Antibody Fv variants against Coil containing protein

The target is Coil containing protein: MTNTNYEAWRSELSKIQTRIDELDEAFWSKYCDGEIEYTEEQFQEAEAAHMIERRKIVEELEAHARNAPAICA

The starting Fv, with heavy (HC) and light (LC) chains each numbered sequentially: VH: EVQLVQSGAEVKKPGSSVKVSCKASGGTSRRDIISWVRQAPGQGLEWMGVIVPKFSRTNYAQKFQGRVTITADESTSTAYMELSSLRSEDTAVYYCARRNATSSNLEYWGQGTLVTVSS VL: NFMLTQPHSVSESPGKTVTISCTRSSGNIALETVQWYQQRPGSAPTTVIYEDNKRPSGVPDRFSGSIDSSSNSASLTISGLKTEDEADYYCQSIDLFTLNLVFGGGTKLTVL

Computed backbone of the complex, before any changes:
Amino acid sequence: MTNTNYEAWRSELSKIQTRIDELDEAFWSKYCDGEIEYTEEQFQEAEAAHMIERRKIVEELEAHARNAPAICA
Amino acid sequence: EVQLVQSGAEVKKPGSSVKVSCKASGGTSRRDIISWVRQAPGQGLEWMGVIVPKFSRTNYAQKFQGRVTITADESTSTAYMELSSLRSEDTAVYYCARRNATSSNLEYWGQGTLVTVSS
Amino acid sequence: NFMLTQPHSVSESPGKTVTISCTRSSGNIALETVQWYQQRPGSAPTTVIYEDNKRPSGVPDRFSGSIDSSSNSASLTISGLKTEDEADYYCQSIDLFTLNLVFGGGTKLTVL
Repeated sequence: MTNTNYEAWRSELSKIQTRIDELDEAFWSKYCDGEIEYTEEQFQEAEAAHMIERRKIVEELEAHARNAPAICA
Repeated sequence: EVQLVQSGAEVKKPGSSVKVSCKASGGTSRRDIISWVRQAPGQGLEWMGVIVPKFSRTNYAQKFQGRVTITADESTSTAYMELSSLRSEDTAVYYCARRNATSSNLEYWGQGTLVTVSS
Repeated sequence: NFMLTQPHSVSESPGKTVTISCTRSSGNIALETVQWYQQRPGSAPTTVIYEDNKRPSGVPDRFSGSIDSSSNSASLTISGLKTEDEADYYCQSIDLFTLNLVFGGGTKLTVL
């Protein structure tokens, strides 16, 4: 495989990783850094929804990682 | 300057419990995540569990499930790890280590607490 | 659930270069970042590489990190070895599904 194929795969992997980071940052920004009042029940619902969405993206990442092109020296 | 200062060494008998403290100074963040890691003599690092102090959420390694309790007191910037039903193989140096929620890097480590379990 | 496997020990002469491998047993090494810690006897670990290849402030540029997806491994490379580099080295990653931290078994580096 050429360096270009590996670079394209790495670039797409990085984009998916960024989506996870952005999802996590939005959650932490809202519930940790913000001044929004919430009940424990509201937080538990939000945390559960966050983890469900996060898991979907992690599964996309894992699937992409399985398609890694062969690396030639 | 961030520092994690742990409580002093302890000598315990089998079947008892130990509670190690970890006090942060020099700055804290609401996104701090505290892990507890131990190291038996001559052995490698072993992750025990984690707390997210802001949300009081914990997760424990399967090996320690049921014996370990990790807590935090945000007002004193102190985390605690309690290990019960101690055995001789629990003899180890116990570390607290801190990461930011957006990082997997344990950037800050306490000095370690030696817990010796002997009869 | 995955393991990180490191060689038990490595040795090399001052001024030379050593590479310490960290191989992931299942899944893909690239799924999450890899950290490297140095631990001298009697001391707590300190980070020498984070996010695969980044150095914290104060860590010399002779320390470098890399990822090789084809061998499913990370590597810590130390060039220009000094006697003060003699220590135990641990790789660490995170399980994205459980968020548990995973440490490698550790590598004792001897500088002869």

All structures and binding outcomes here are computed predictions, not laboratory measurements.

Trial 1. HC p.Arg31Leu is paired with LC p.Leu96Asn. The arginine, in CDR-H1, forms salt bridges with target Glu25 and Asp33 and lies against Trp28; the leucine, in CDR-L3, touches target Val58 and makes a backbone hydrogen bond to Arg54. The predicted interface after these changes is plausibly far less stable, and the start remains the running best. No reliable pose emerges. Lost charge pairing and lost hydrophobic contact could both contribute.

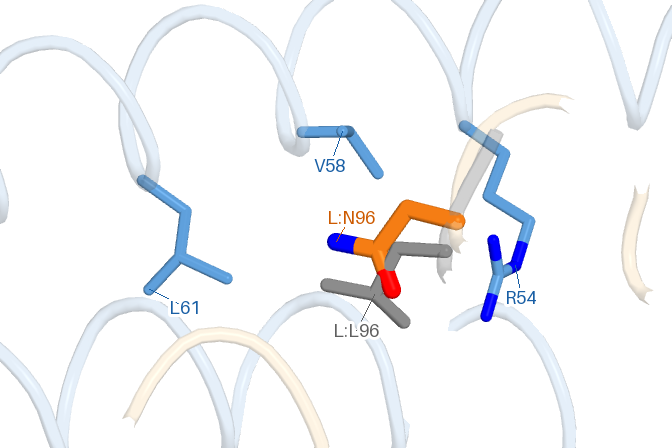
LC p.Leu96Asn near target Arg54, Val58 and Leu61, with the old side chain gray, the new one orange and target residues blue. Throughout, dashed lines are the polar contacts of just the one model drawn; a bond that most other predictions lack is treated as absent in the text.

Trial 2. LC p.Leu96Asn now accompanies HC p.Phe55Gln, which replaces a CDR-H2 ring nestled among target Phe27, Trp28, Tyr31, Cys32 and Phe43. By the model's reckoning, this variant is a far weaker binder than the running best. Its placement is uncertain. Both changes put polar amides against hydrophobic surface, a likely cost, though neither is tested alone.

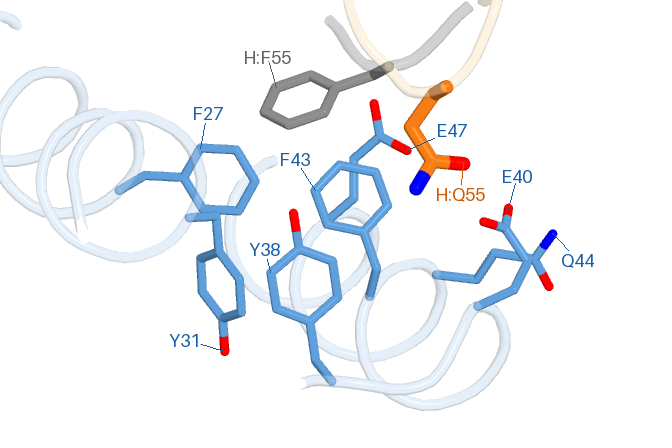
HC p.Phe55Gln laid onto the earlier pose, near target Phe27, Tyr31, Tyr38 and Phe43.

Trial 3. HC p.Arg31Tyr alone replaces the arginine that bridges target Glu25 and Asp33. For this binder, the change is predicted to hinder binding severely. The model finds no convincing arrangement. Tyrosine could in principle stack on target Trp28, but it lacks the positive charge that the two carboxylates probably require.

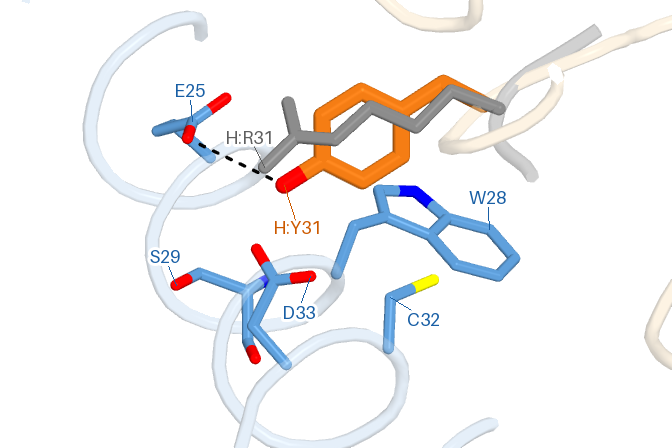
HC p.Arg31Tyr beside target Glu25, Trp28 and Asp33.

Trial 4. HC p.Arg31Lys and HC p.Ile33Leu alter the same arginine and a nearby isoleucine, both of which touch target Trp28. The variant's modelled engagement with the target likely fades. There is no dependable pose to inspect. Lysine keeps the charge, so arginine's reach and broad guanidinium group may matter too, although the second change clouds that inference.

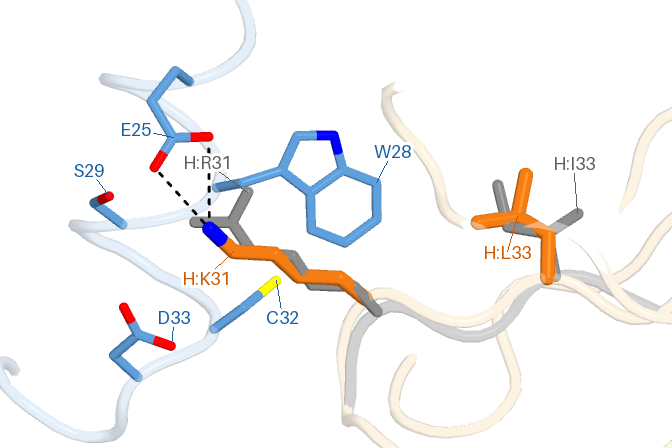
HC p.Arg31Lys and HC p.Ile33Leu with target Glu25, Trp28 and Asp33.

Trial 5. LC p.Leu31Val shortens a CDR-L1 side chain resting on target Leu61 and Glu62. The computed interface is plausibly more stable, and the variant becomes the running best. Valine keeps the contact with target Leu61, gives up Glu62 and gains a backbone hydrogen bond to Gln17. A more compact hydrophobic residue may let the loop settle closer to the target's helices.

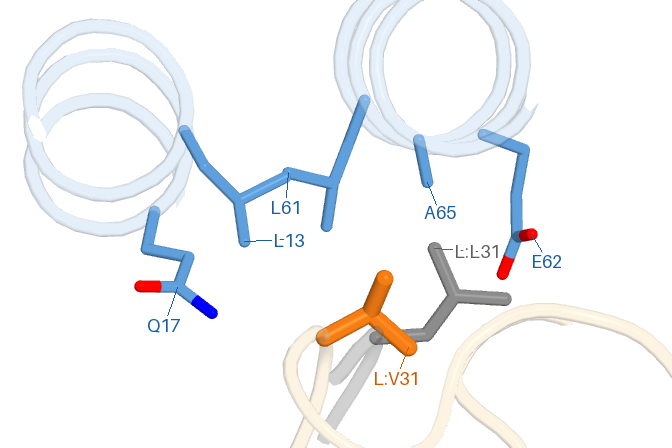
LC p.Leu31Val among target Gln17, Leu61 and Glu62.

Trial 6. LC p.Val31Lys replaces that valine, next to target Gln17 and Leu61. The model rates the variant a much weaker binder than the running best and cannot place it with confidence. A long, charged side chain probably fits poorly against target Leu61, even with acidic Glu62 nearby.

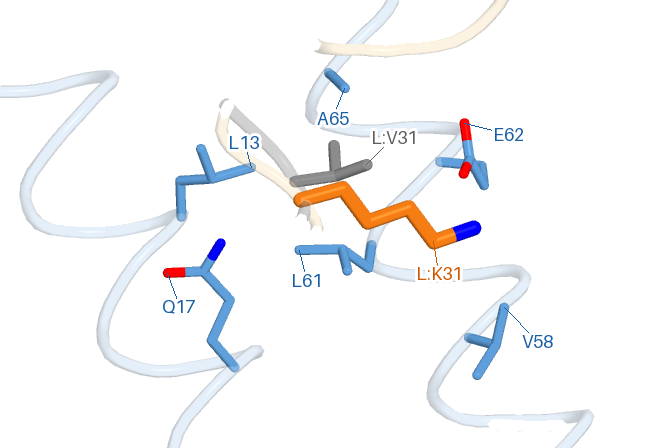
LC p.Val31Lys laid onto the earlier pose, near target Gln17, Leu61 and Glu62.

Trial 7. HC p.Arg31Glu reverses the charge facing target Glu25 and Asp33, where the arginine now also hydrogen-bonds to target Ser29. The change is expected to hinder binding greatly. No trustworthy pose results. Repulsion between carboxylates is a likely factor, though the neutral replacements suggest that losing arginine is costly enough.

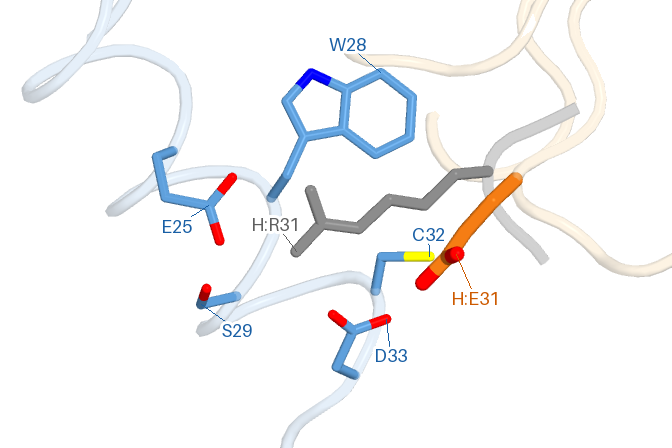
HC p.Arg31Glu laid onto the earlier pose, facing target Glu25, Ser29 and Asp33.

Trial 8. HC p.Arg30Ile changes the adjacent CDR-H1 arginine, which only grazes target Trp28, Cys32 and Asp33 in the running best. Predicted engagement with the target likely falls sharply. The pose is unresolved, and such faint contacts do not explain the loss. A hydrophobic, β-branched residue might distort the loop that presents HC Arg31.

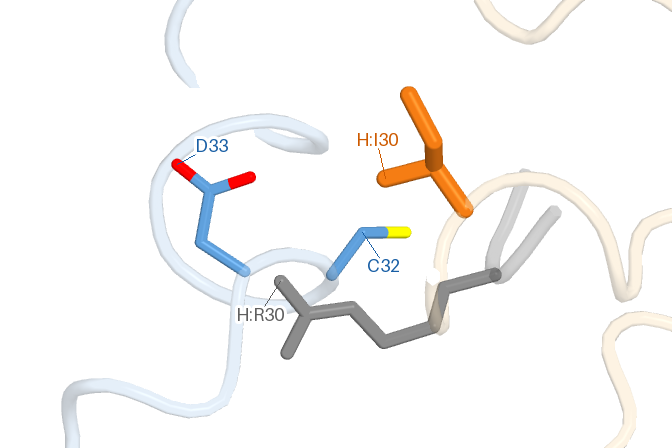
HC p.Arg30Ile next to target Cys32 and Asp33.

Trial 9. LC p.Asn28Met comes with LC p.Phe97His. The CDR-L1 asparagine touches target Trp9, while the CDR-L3 phenylalanine lies along a helix at target Arg55, Val58, Glu59 and Glu62. The modelled interface is plausibly less stable. Methionine meets target Ala65 instead; histidine keeps target Val58 and Glu62, hydrogen-bonding to the latter, but loses Arg55 and Glu59. The new bond may not repay the reduced packing, though either change could be responsible.

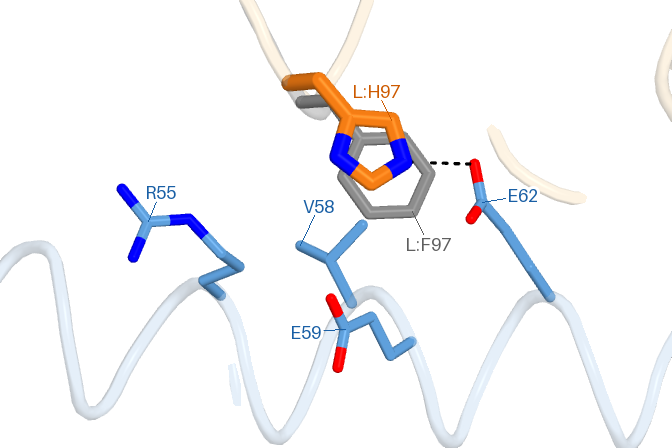
LC p.Phe97His along target Arg55, Val58, Glu59 and Glu62.

Trial 10. HC p.Lys54Ile replaces a CDR-H2 lysine that leans on target Cys32. By the model's reckoning, the variant is about as good a binder as the running best, which is retained. Isoleucine makes the same contact, suggesting that the aliphatic part of the side chain suffices and the charge adds little.

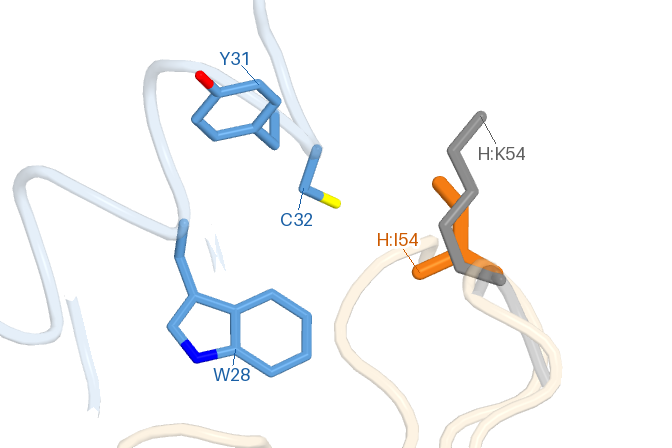
HC p.Lys54Ile near target Trp28, Tyr31 and Cys32.

Trial 11. LC p.Leu96Trp enlarges the residue that touches target Val58 and bonds through its backbone to Arg54. For this binder, the change hinders predicted binding. The pose shifts, with tryptophan against target Asp24, Met51 and Arg54. LC Val31 reaches target Glu62 and LC Glu32 gains a salt bridge to target Arg54, but LC Phe97 leaves target Val58, Glu59 and Glu62. The bulky indole seems to displace packing worth more than it adds.

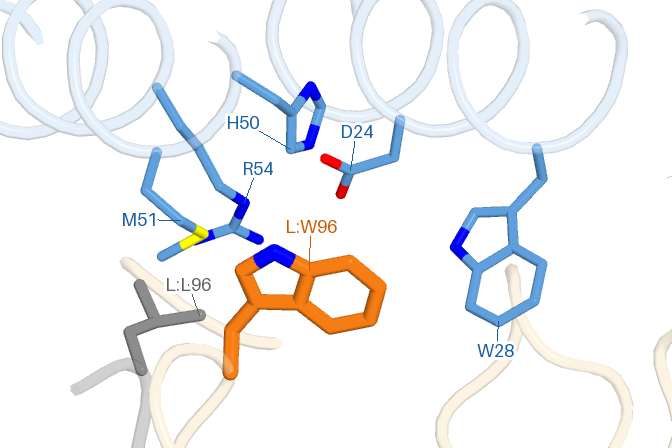
LC p.Leu96Trp near target Asp24, Met51 and Arg54, with the old binder laid onto the new pose.

Trial 12. HC p.Arg30Asn is combined with LC p.Ala30Leu. The arginine brushes target Trp28, Cys32 and Asp33; the CDR-L1 alanine makes a backbone hydrogen bond to target Gln17. Computed engagement likely intensifies, and both changes enter the running best. Asparagine touches target Cys32 and hydrogen-bonds to its backbone. Leucine keeps the bond to target Gln17 and adds contact with Trp9, Arg10 and Leu13. Covering that largely nonpolar patch and anchoring CDR-H1 may both help, but their shares cannot be separated.

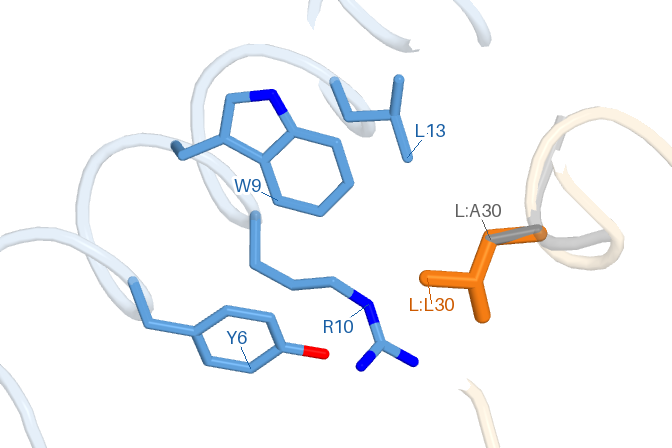
LC p.Ala30Leu with target Tyr6, Trp9, Arg10 and Leu13.

Trial 13. HC p.Arg31His and LC p.Phe97Ile replace, respectively, the partner of target Glu25 and Asp33 and the ring spanning target Arg55 to Glu62. The predicted interface is plausibly much less stable. No clear binding mode remains. Histidine is shorter than arginine and mostly uncharged, so it probably cannot sustain the salt bridges; losing the LC ring may add to the cost.

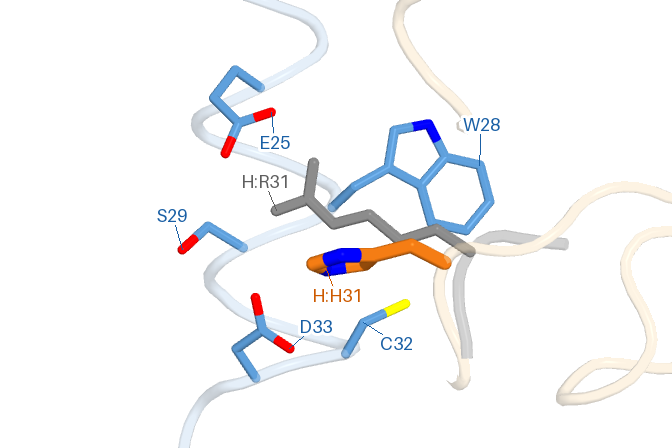
HC p.Arg31His opposite target Glu25, Trp28 and Asp33.

Trial 14. HC p.Ile33Leu returns, with HC p.Arg57Ser. The isoleucine contacts target Trp28, and the CDR-H2 arginine forms a salt bridge with target Glu47. The model judges this variant a stronger binder than the running best, which it replaces. Leucine only skims target Trp28, while serine touches target Phe43 and hydrogen-bonds to Glu47. HC Ser56 gains a hydrogen bond to target Glu40, and HC Phe55 trades target Trp28 for Tyr38. HC Arg31 loses target Ser29 but meets Cys32, which HC Lys54 leaves. The smaller serine may let CDR-H2 reseat, although neither change is isolated.

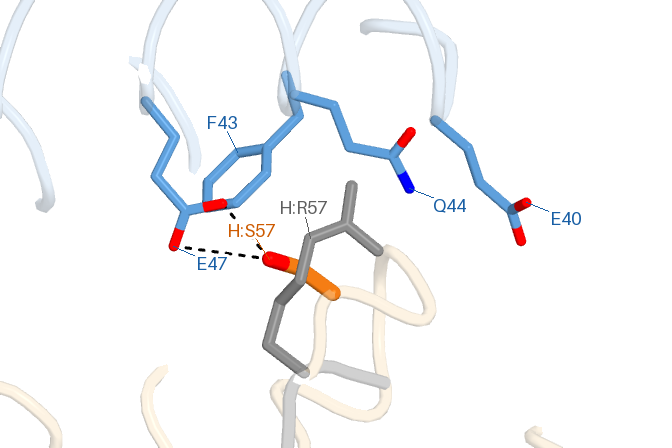
HC p.Arg57Ser beside target Glu40, Phe43, Gln44 and Glu47.

Trial 15. HC p.Phe55Val is paired with LC p.Val31Ser. The phenylalanine now sits among target Tyr31, Tyr38 and Phe43, with a backbone hydrogen bond to Gln44; the LC valine engages target Gln17 and Leu61. Together the changes are predicted to hinder binding heavily. HC Val55 reaches only target Phe43, and LC Ser31 swaps valine's contacts for a hydrogen bond to target Glu62. HC Arg31 also loses target Cys32, and HC Ser56 loses target Glu40. Reduced hydrophobic burial at either or both sites is the likely cause.

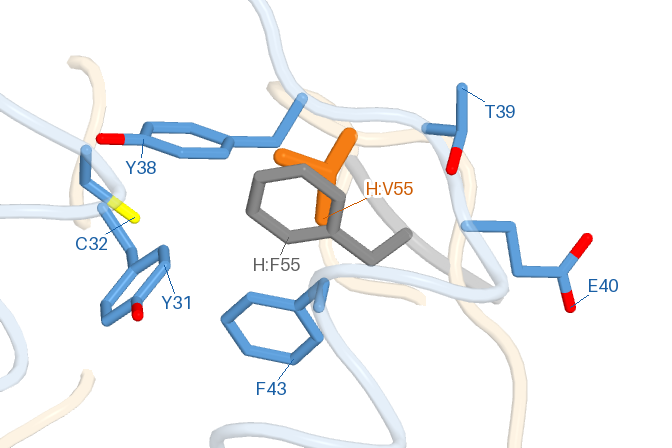
HC p.Phe55Val among target Tyr31, Tyr38 and Phe43.

Trial 16. LC p.Asn53Asp alters a CDR-L2 residue with no consistent target contact, and LC p.Leu99Tyr alters a CDR-L3 residue resting on target Met51. The variant's modelled engagement likely weakens. Aspartate also makes no lasting contact, while tyrosine keeps target Met51 and both touches and hydrogen-bonds to Arg54. These contacts do not explain the decline; extra negative charge facing an acidic target is one possibility.

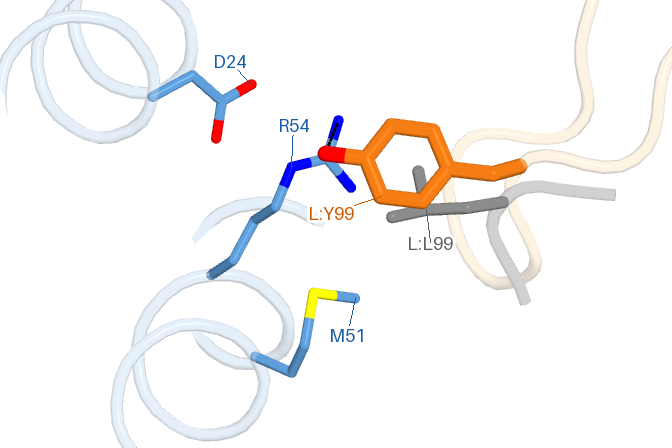
LC p.Leu99Tyr near target Asp24, Met51 and Arg54.

The best design overall is the trial 14 variant: VH: EVQLVQSGAEVKKPGSSVKVSCKASGGTSNRDLISWVRQAPGQGLEWMGVIVPKFSSTNYAQKFQGRVTITADESTSTAYMELSSLRSEDTAVYYCARRNATSSNLEYWGQGTLVTVSS VL: NFMLTQPHSVSESPGKTVTISCTRSSGNILVETVQWYQQRPGSAPTTVIYEDNKRPSGVPDRFSGSIDSSSNSASLTISGLKTEDEADYYCQSIDLFTLNLVFGGGTKLTVL

It carries HC p.Arg30Asn, p.Ile33Leu and p.Arg57Ser, with LC p.Ala30Leu and p.Leu31Val. Its predicted interface is confident and ranks far above that of the start.

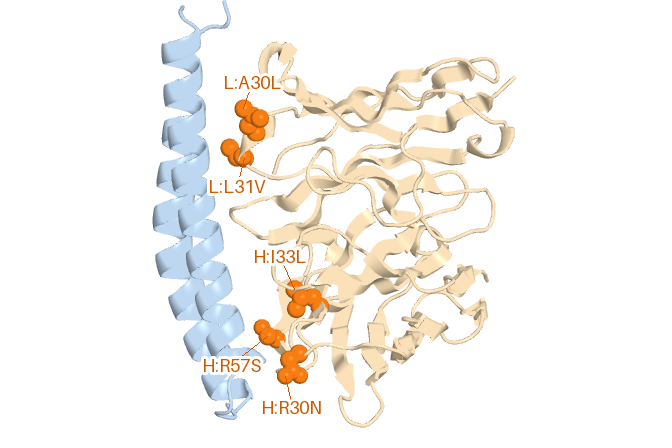
The final complex, with the target pale blue, the binder pale orange and side chains that differ from the start as orange spheres.

On the HC side, the predictions favor Arg31 between target Glu25 and Asp33 and against Trp28. Every variant lacking it ranks lower, even one with lysine. They also favor an aromatic ring at HC 55 among target Tyr31, Tyr38 and Phe43, though that evidence comes from paired changes. Small polar residues at HC 30 and 57, hydrogen-bonding to target Cys32 and Glu47 respectively, appear in improved pairs, while HC 54 accepts lysine or isoleucine.

On the LC side, the predictions favor hydrophobic side chains sized to the helical surface: a compact Val31 against target Leu61, and Leu96 against target Val58. Paired changes also support LC Leu30 on target Trp9 and Leu13, LC Phe97 along target Arg55 to Glu62, and LC Leu99 on target Met51. The predictions argue against isoleucine at HC 30, lysine at LC 31, tryptophan at LC 96 and, more tentatively, giving up broad hydrophobic contact for an added hydrogen bond.